Substitutions in a nanobody against the acyl carrier protein TtuC

Target, acyl carrier protein TtuC from Teredinibacter turnerae: MTTVETLEPTITAEDVQQWLAEYIADVLEISESAIDFDTPFHQFGLDSSAVVGLVADLSEWSGVAIGIKSIRKNNSIHALSQFIAAK

Starting nanobody, numbered sequentially rather than by an antibody scheme: QVQLVESGGGSVQAGGSLRLSCVASGDTDSINTVGWFRQAPGKEREGVAALNRALNKTYYADSVKGRFTVSLDNAKNTVYLQMNSLKPEDTALYYCAAKVMIIDGGIEVTFENYWGQGTQVTVSA

In silico complex, binder last:
Amino acid sequence: MTTVETLEPTITAEDVQQWLAEYIADVLEISESAIDFDTPFHQFGLDSSAVVGLVADLSEWSGVAIGIKSIRKNNSIHALSQFIAAK
Amino acid sequence: QVQLVESGGGSVQAGGSLRLSCVASGDTDSINTVGWFRQAPGKEREGVAALNRALNKTYYADSVKGRFTVSLDNAKNTVYLQMNSLKPEDTALYYCAAKVMIIDGGIEVTFENYWGQGTQVTVSA
Repeated sequence: MTTVETLEPTITAEDVQQWLAEYIADVLEISESAIDFDTPFHQFGLDSSAVVGLVADLSEWSGVAIGIKSIRKNNSIHALSQFIAAK
Repeated sequence: QVQLVESGGGSVQAGGSLRLSCVASGDTDSINTVGWFRQAPGKEREGVAALNRALNKTYYADSVKGRFTVSLDNAKNTVYLQMNSLKPEDTALYYCAAKVMIIDGGIEVTFENYWGQGTQVTVSA
């Protein structure tokens, strides 16, 4: 069966960056202004359970299948947002 | 796995209304997006209306905006398409479709698409 056109708008890297900044700031209970888009996720202090939650929530919100391998390979807000927007 | 069964199709005259229903069963909590597609003879299948459950947002093809409304009754696992001001150009086989999010082992994510068999809508001039 061929893929049909989606009616949903294309997600942009800026959309993903804003979402990730809000998500990570909320999880860590810090200001969004403290979120550096080039800092690797492990250096933010996100533990393994937070990363698993991020996988599920980001995939659900974006509609793009984002597994743990994708986060490891694209390990910053900047890198991950570019990866998702290119999908 | 998700199963989708459409109903409510039929024949109406231009200007008339129909309401399509799609009953979902199986792993319905995993449905991310559900919607309606249609295919007229000799044409490609096209999206008509979609409801993203995660965002609680609806989307419509330009050709049906203002005339069609998609809605979801979570208690009945039923998706509706209310079609008003029908035109002969709306004649098609209408399919319910669901995009299901699957998380394997809590760390791997895939999306799978499920389709119903379709219900025919015929609009006479």

All structures and effects on binding here are computed predictions, not measurements.

1. Binder L55, in CDR2, rests against target W61, while binder T110, in CDR3, only grazes target A65. Do L55R and T110S make the nanobody a weaker binder? Result: No, a stronger one is predicted, and this mutant becomes the parent sequence. R55 lies against target I11 and hydrogen-bonds to the backbone of target W61 and S62. S110 stays marginal, and binder I103 loses contact with target A56. The gain probably comes from arginine, which offers backbone carbonyls the hydrogen bonds that leucine cannot, though the two substitutions are not tested apart.

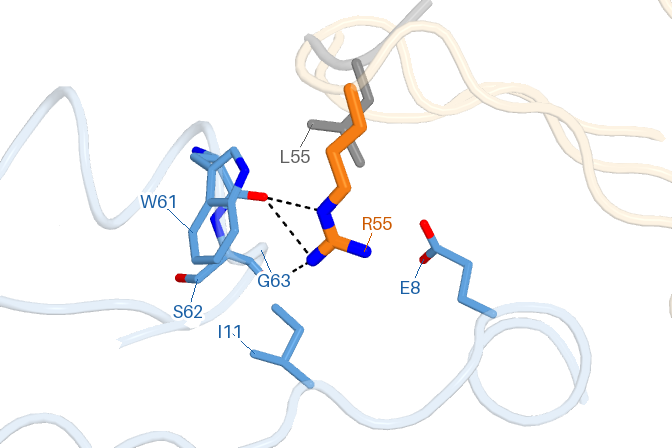
L55R beside target I11, W61 and S62, with the old side chain gray, the new one orange and target residues blue. In every panel, a dashed line is a polar contact in that particular model; the discussion ignores those that don't recur across predictions.

2. In CDR3, F111 covers target G63, V64 and A65, and its neighbor S110 brushes A65. How does a mutant with S110Y and F111N compare with the parent sequence? Result: It is predicted to underperform by a wide margin and is dropped. Y110 remains peripheral, and N111 only skims target E5, G63 and A65. Binder M101 trades target E60 for G63, and binder I103 regains target A56. A small polar amide is probably a poor replacement for a ring lying across this loop.

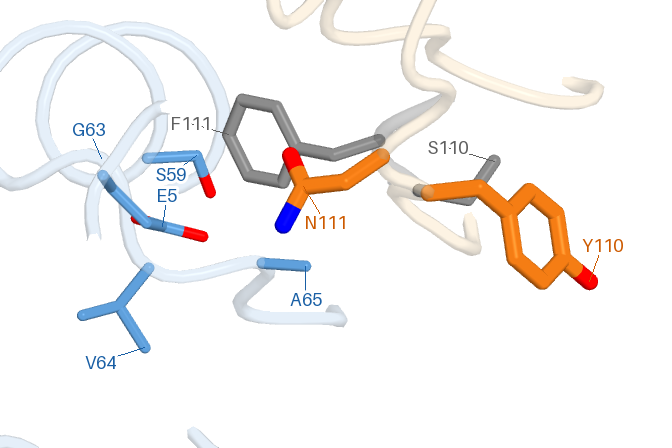
F111N and S110Y with target E5, G63, V64 and A65.

3. In CDR2, A54 touches target E60, and Y59 lies along target L7, E8 and P9. What are A54F and Y59M likely to do to binding? Result: The prediction is that they diminish it, so the parent sequence stays. F54 still meets E60, and M59 keeps L7 and P9 but not E8. Binder T33 gains a hydrogen bond to target E8, and binder F37 and A50 reach target L7. These mixed changes do not explain the decline.

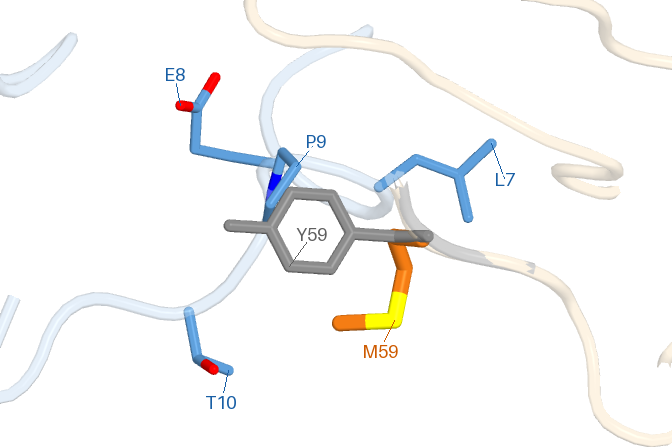
Y59M near target L7, E8 and P9, with the old binder laid onto the new pose.

4. Binder N52, in CDR2, hydrogen-bonds to target E8. In CDR3, I107 leans on target I68, and N113 has no stable partner. Do N52M, I107A and N113D weaken binding? Result: No, modelled binding is stronger, and all three enter the parent sequence. M52 meets target S62. A107 touches target V52 and I68, with the backbone hydrogen bond to I68 also seen in the starting design. D113 contacts target V4 and hydrogen-bonds to its backbone. Binder T33 and F37 gain target E8 and L7 respectively, while binder R55 loses its bond to S62 and binder Y59 leaves target E8 and P9. Aspartate may suit the exposed backbone amides where the target's first helix begins, but the credit cannot be assigned to one substitution.

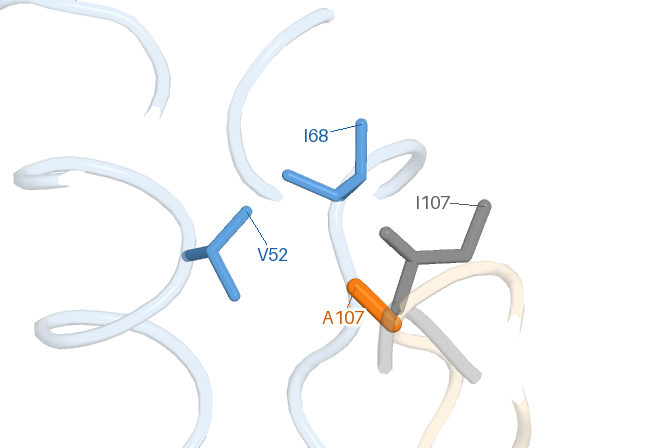
I107A with target V52 and I68.

5. Binder T33, in CDR1, touches target V4 and hydrogen-bonds to target E8, while binder F111 spans target G63 to A65. How do T33P and F111A fare against the parent sequence? Result: The mutant is expected to fall far short and is set aside. No reliable binding arrangement emerges, so there are no new contacts to read. Proline lacks threonine's hydroxyl and alanine lacks the aromatic ring, so two points of attachment are plausibly lost at once.

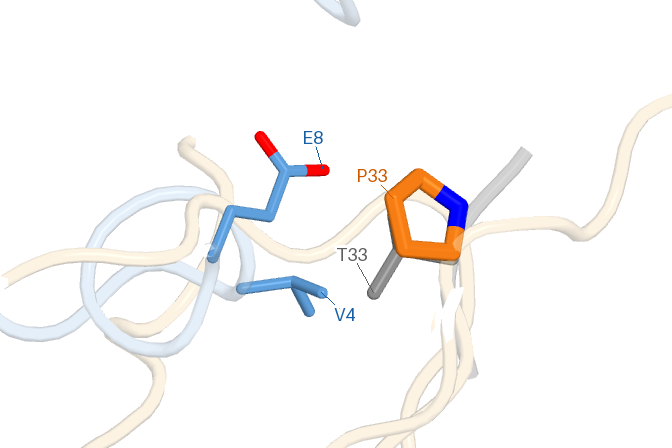
T33P near target V4 and E8, with the mutant laid onto the earlier design's pose.

6. Binder T33 sits against target V4 and E8, bonding to the latter, and binder S110 just reaches target A65. What are T33S and S110G likely to do to binding? Result: They greatly diminish predicted binding and are not kept. The nanobody cannot be placed on the target with confidence. Serine retains a hydroxyl, so threonine's methyl group may matter for packing or for orienting the hydrogen bond. Alternatively, glycine may make CDR3 too flexible.

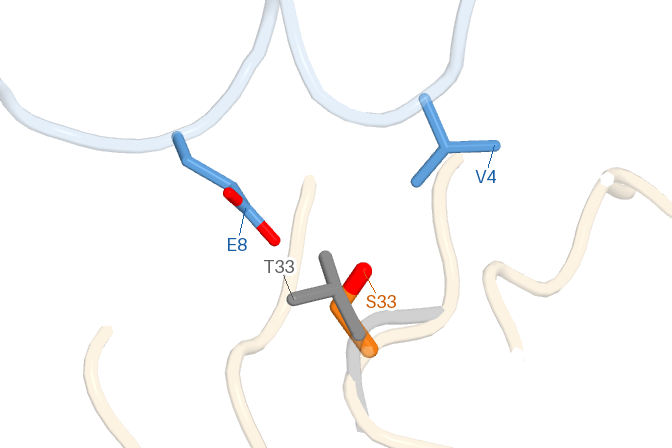
T33S beside target V4 and E8, overlaid on the earlier design's pose.

7. Binder A54 adjoins target E60 and W61, and binder F111 lies over target G63, V64 and A65. Do A54F and F111M make this a weaker binder? Result: Yes, far weaker in the prediction, and the parent sequence stands. The nanobody docks differently, with F54 on target S49, A50 and G53, and M111 on target A56 and E60. Extra bulk at 54, loss of the flat ring at 111, or both may disfavor the original fit.

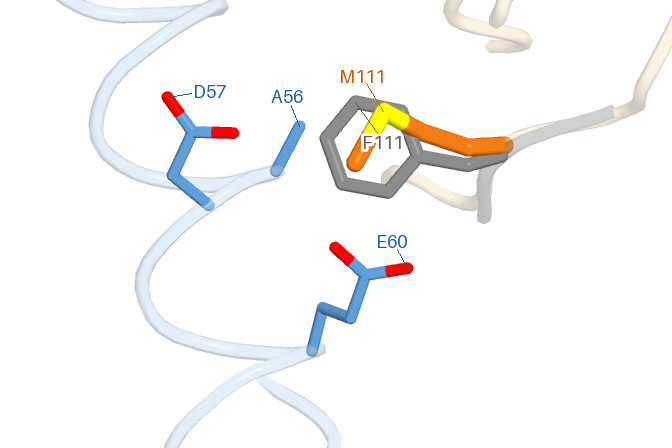
F111M with target A56, D57 and E60, the old binder superimposed on the new pose.

8. Binder R55 touches target I11 and W61 and bonds to the backbone of target P9 and W61. In CDR3, E108 contacts target G67 and K69 and bonds to the backbone of target I68 and K69, while D113 bonds to that of target V4. How does a mutant with R55K, E108L and D113N compare with the parent sequence? Result: It is predicted to underperform severely and is discarded. No dependable complex is found. All three original residues hydrogen-bond to target backbone, so the substitutions may loosen several polar attachments together. Leucine also removes a negative charge beside target K69.

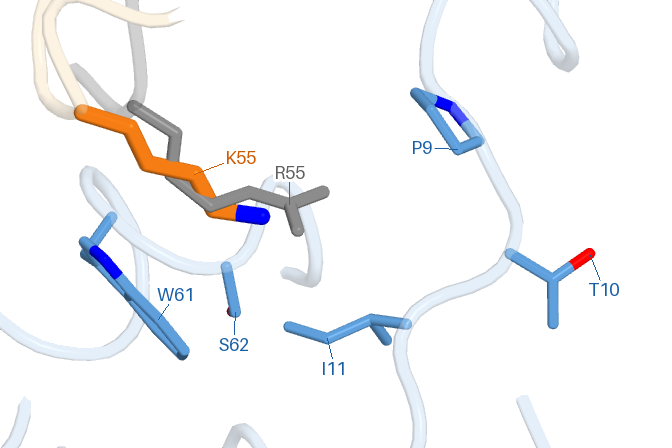
R55K with target P9, I11, W61 and S62.

9. Binder Y59 rests on target L7, and A98, in CDR3, makes only glancing contact with target V4. What are Y59S and A98G likely to do to binding? Result: They are predicted to enhance it, and the mutant becomes the parent sequence. Binder S59 hydrogen-bonds to the backbone of L7 and touches target P9, while G98 stays marginal. Binder M52 moves from target S62 to E8 and P9, and binder A54 leaves target W61. The shorter side chain seems to put a hydroxyl where the target backbone can use it, although glycine could also help by letting CDR3 adjust.

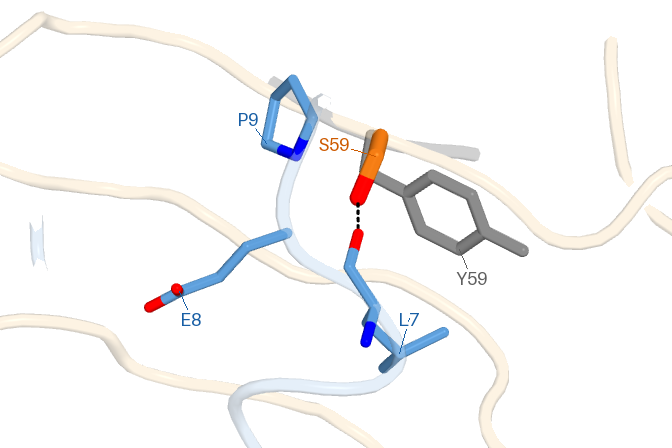
Y59S beside target L7, E8 and P9.

10. In CDR3, K99 forms salt bridges with target E5 and E8, touches target T2 and V4, and bonds to the backbone of target G63. Binder V109 nestles among target S59, A65 and I66. Do K99L and V109L weaken binding? Result: Yes, computed binding is much weaker, and neither is retained. The mutant has no convincing docked position. Leucine cannot pair with the two glutamates, which is a likely cost, and the larger residue at 109 may add crowding.

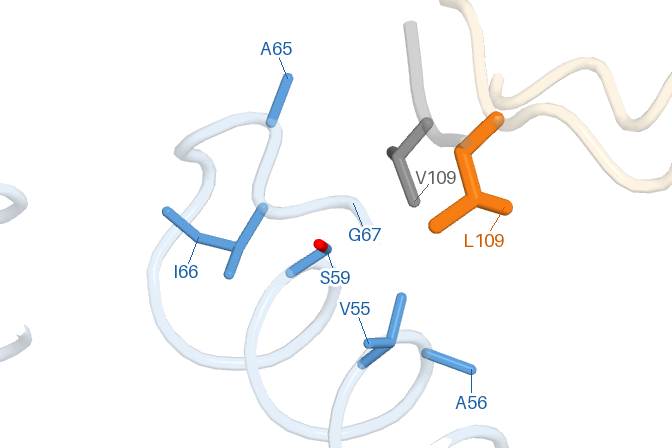
V109L near target S59, A65 and I66, with the mutant placed in the earlier design's pose.

11. Binder K99 bridges target E5 and E8, while binder D113 now hydrogen-bonds to target T2 and the backbone of target T3 and V4. How do K99H and D113T measure up to the parent sequence? Result: The mutant is expected to do far worse and is dropped. Its placement on the target is uncertain. Histidine is shorter than lysine and mostly neutral, and threonine has no carboxylate, so both sets of polar contacts probably suffer.

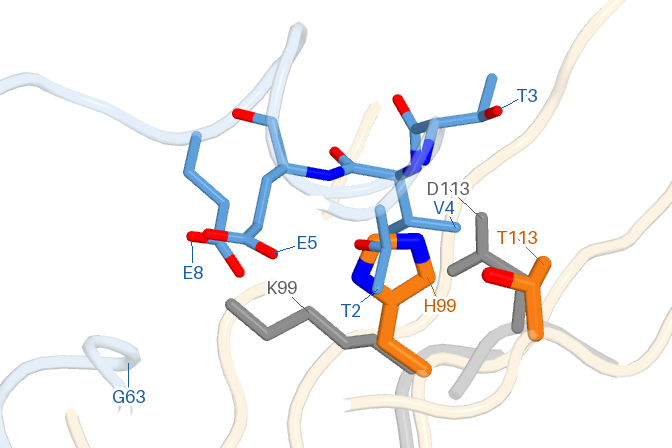
K99H and D113T with target T2, T3, V4, E5 and E8, overlaid on the earlier design's pose.

12. Binder S110 skims target A65, and binder D113 hydrogen-bonds along target T2 to V4. What are S110A and D113S likely to do to binding? Result: They sharply diminish it in the model, leaving the parent sequence unchanged. A110 has no lasting contact, and S113 only brushes V4. Because position 110 contributed little contact, the lost bonds at 113 are the likelier cause. A hydroxyl apparently cannot stand in for the carboxylate.

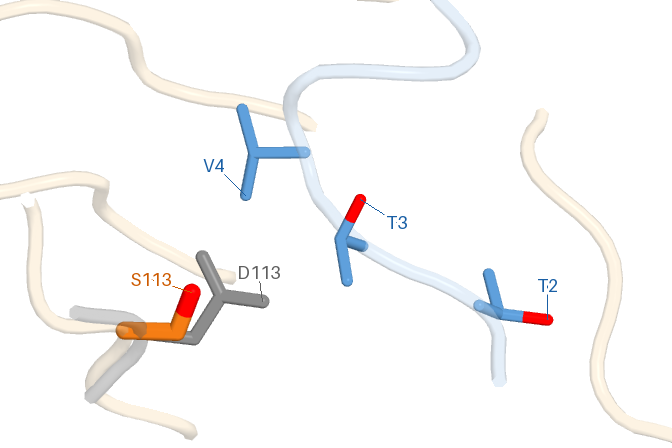
D113S beside target T2, T3 and V4.

13. Binder M52 lies against target E8 and P9, and E112, in CDR3, just reaches target T2. Do M52N and E112Y make the nanobody a weaker binder? Result: Yes, a far weaker one is predicted, and the mutant is set aside. No trustworthy arrangement is obtained. Losing methionine's nonpolar contact may matter, but earlier designs dock with asparagine at 52, so the bulky tyrosine or the lost charge at 112 could equally be responsible.

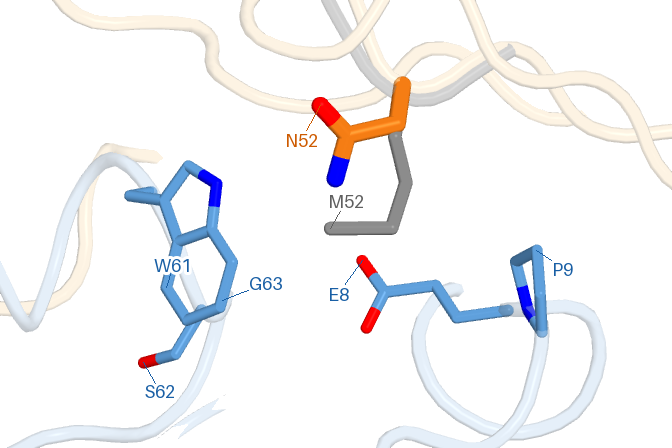
M52N near target E8, P9 and S62, shown in the earlier design's pose.

14. In CDR3, I103 touches target A56, and D113 holds target T2 to V4. How does a mutant with I103R and D113L compare with the parent sequence? Result: It is predicted to underperform heavily and is not kept. R103 hardly reaches A56, and L113 has no stable partner. Binder T33, F37 and M52 lose target V4, L7 and E8 respectively, while CDR2 gains contacts with target T10, W61 and S62. Leucine's side chain cannot accept hydrogen bonds, which may loosen the hold on the whole first helix.

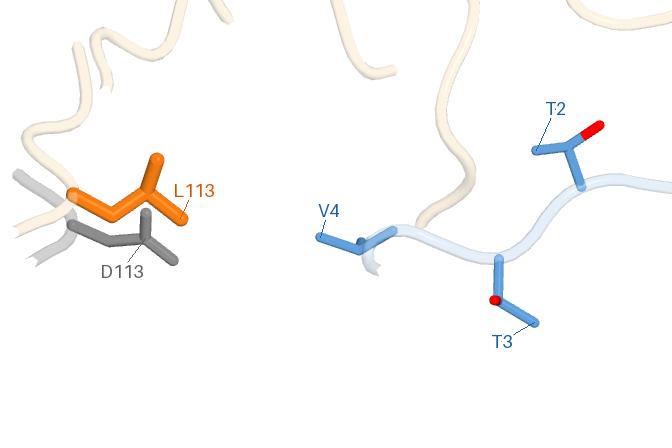
D113L with target T2, T3 and V4.

15. Binder R55 lies against target I11 and W61. In CDR3, A97 grazes target V4, and A107 touches target V52 and pairs backbone to backbone with target I68. What are R55K, A97P and A107V likely to do to binding? Result: They are expected to diminish it greatly, so the parent sequence stays. The complex is too uncertain to show why. Proline may distort the strand leading into CDR3, and lysine may not reproduce arginine's fit. Size at 107 is a less obvious explanation, since earlier designs accommodate isoleucine there.

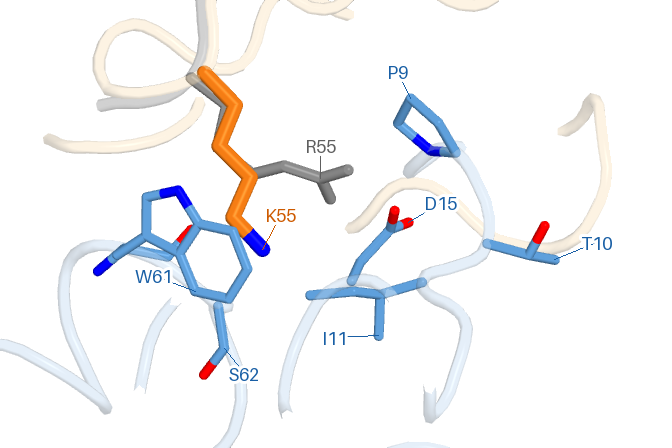
R55K near target P9, I11 and W61, with the mutant laid onto the earlier design's pose.

16. In CDR1, N32 hydrogen-bonds to the backbone of target E60, and G35 is just within reach of target V4. Binder E112 brushes target T2. Do N32D, G35R and E112D weaken binding? Result: Yes, modelled binding is far weaker, and none is carried forward. D32 touches E60 without the hydrogen bond, R35 grazes target E8, and D112 makes no steady contact. Binder K57 and S59 gain packing against target P9 and L7, but binder T33 loses V4 and its bond to E8, and binder F37 loses L7. Aspartate probably suits the acidic E60 poorly, and arginine may crowd the first helix.

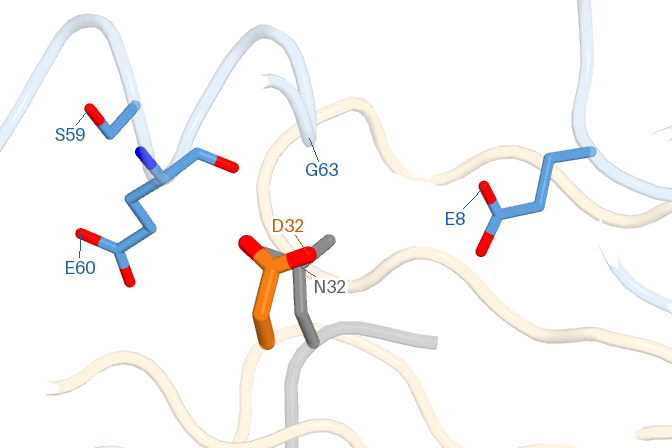
N32D beside target S59, E60 and G63.

17. Binder T33 contacts target V4 and bonds to target E8, while binder D113 bonds to target T2, T3 and V4. How do T33Y and D113E fare against the parent sequence? Result: The mutant is predicted to fall far behind and is discarded. Y33 still touches V4 and E8 but bonds to the V4 backbone instead, and E113 touches V4 with no hydrogen bonds. CDR2 gains contacts with target T10, W61 and S62, while binder F37 and A107 lose target L7 and V52. Charge alone seems insufficient at 113: glutamate may be too long, or the tyrosine may displace it.

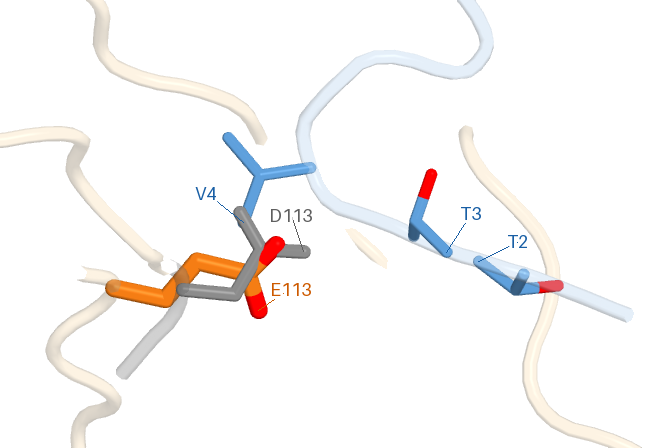
D113E with target T2, T3 and V4.

18. Binder S59 bonds to the backbone of target L7, binder E108 to that of target K69, and binder D113 to target T2 through V4. What are S59Y, E108Y and D113L likely to do to binding? Result: They greatly diminish computed binding, and the parent sequence is retained. Y59 touches only target P9, Y108 has no lasting contact, and L113 skims target E5 and L7. Binder T33 and F37 lose target V4 and T3, and binder M52 exchanges target E8 for S62. Hydrogen bonds vanish at all three substituted sites, which probably accounts for the decline.

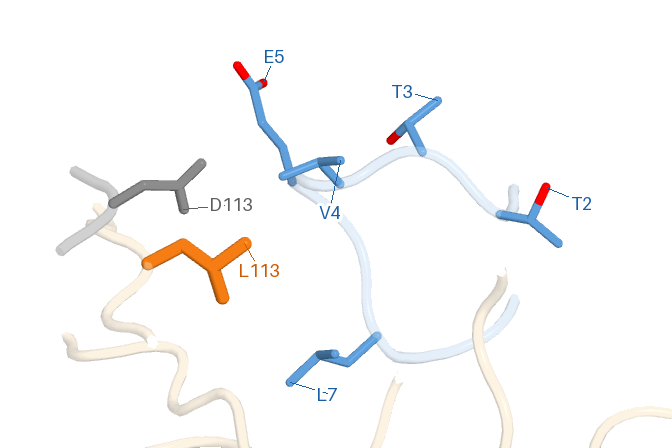
D113L with target T2, T3, V4, E5 and L7.

19. Binder T33 meets target V4 and E8, binder F111 covers target G63 to A65, and binder D113 bonds to target T2 through V4. Do T33A, F111W and D113W make this a weaker binder? Result: Yes, much weaker by prediction, and the mutant is dropped. A33 makes no stable contact, W111 keeps only G63, and W113 only V4. Among other shifts, binder F37 and K99 lose target L7 and V4, while binder K57 gains target P9. The tryptophans reach less of the target despite their size, suggesting that shape and hydrogen bonding count for more than bulk.

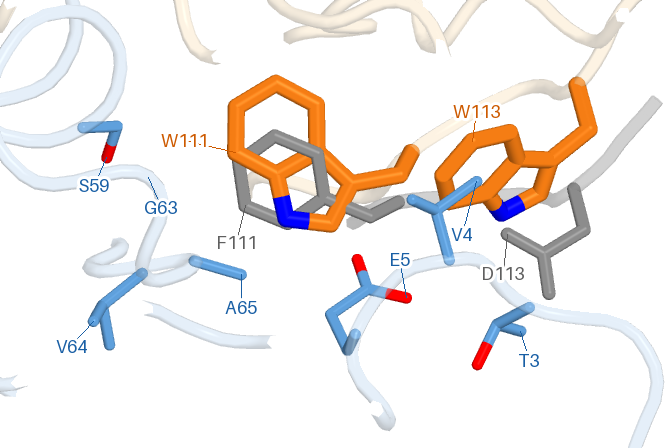
F111W and D113W with target T3, V4, G63, V64 and A65.

The best design overall is mutant 9, which carries N52M, L55R, Y59S, A98G, I107A, T110S and N113D. It is predicted to bind far better than the starting nanobody, and its interface is modelled with confidence.

Final sequence: QVQLVESGGGSVQAGGSLRLSCVASGDTDSINTVGWFRQAPGKEREGVAALMRARNKTSYADSVKGRFTVSLDNAKNTVYLQMNSLKPEDTALYYCAGKVMIIDGGAEVSFEDYWGQGTQVTVSA

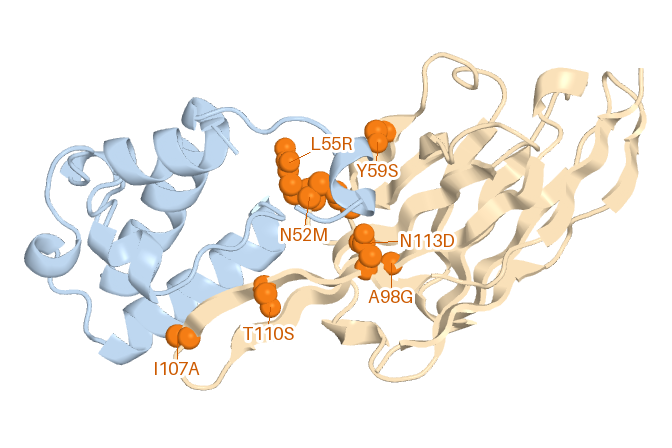
The whole final complex, with the target pale blue, the binder pale orange and the side chains that differ from the start as orange spheres.

Every mutant combines substitutions, so preferences at single positions are inferences. Around the target's first helix, the predictions favor closely fitted polar groups. They prefer aspartate at binder position 113 to bond with target T2 and the backbone of T3 and V4, lysine at 99 to pair with target E5 and E8, threonine at 33 to bond with E8, and serine at 59 to reach the backbone of target L7. Binder F37, A50, M52 and W115 supply the surrounding nonpolar contact.

Along target V52 to K69, the predictions favor hydrophobic side chains of matched size: phenylalanine at binder position 111 over target G63 to A65, valine at 109 and alanine at 107, supported by M101 and I103. Binder N32 and E108 add hydrogen bonds to target backbone, and arginine at 55 lies against target I11 and W61.

The changes to avoid are replacements of binder D113, F111, T33 or K99, since every mutant that includes one is predicted to bind far worse, even when the replacement is as similar as glutamate for aspartate or serine for threonine. Phenylalanine at binder position 54, lysine at 55, and leucine or tyrosine at 108 also appear only in mutants with weaker predicted binding.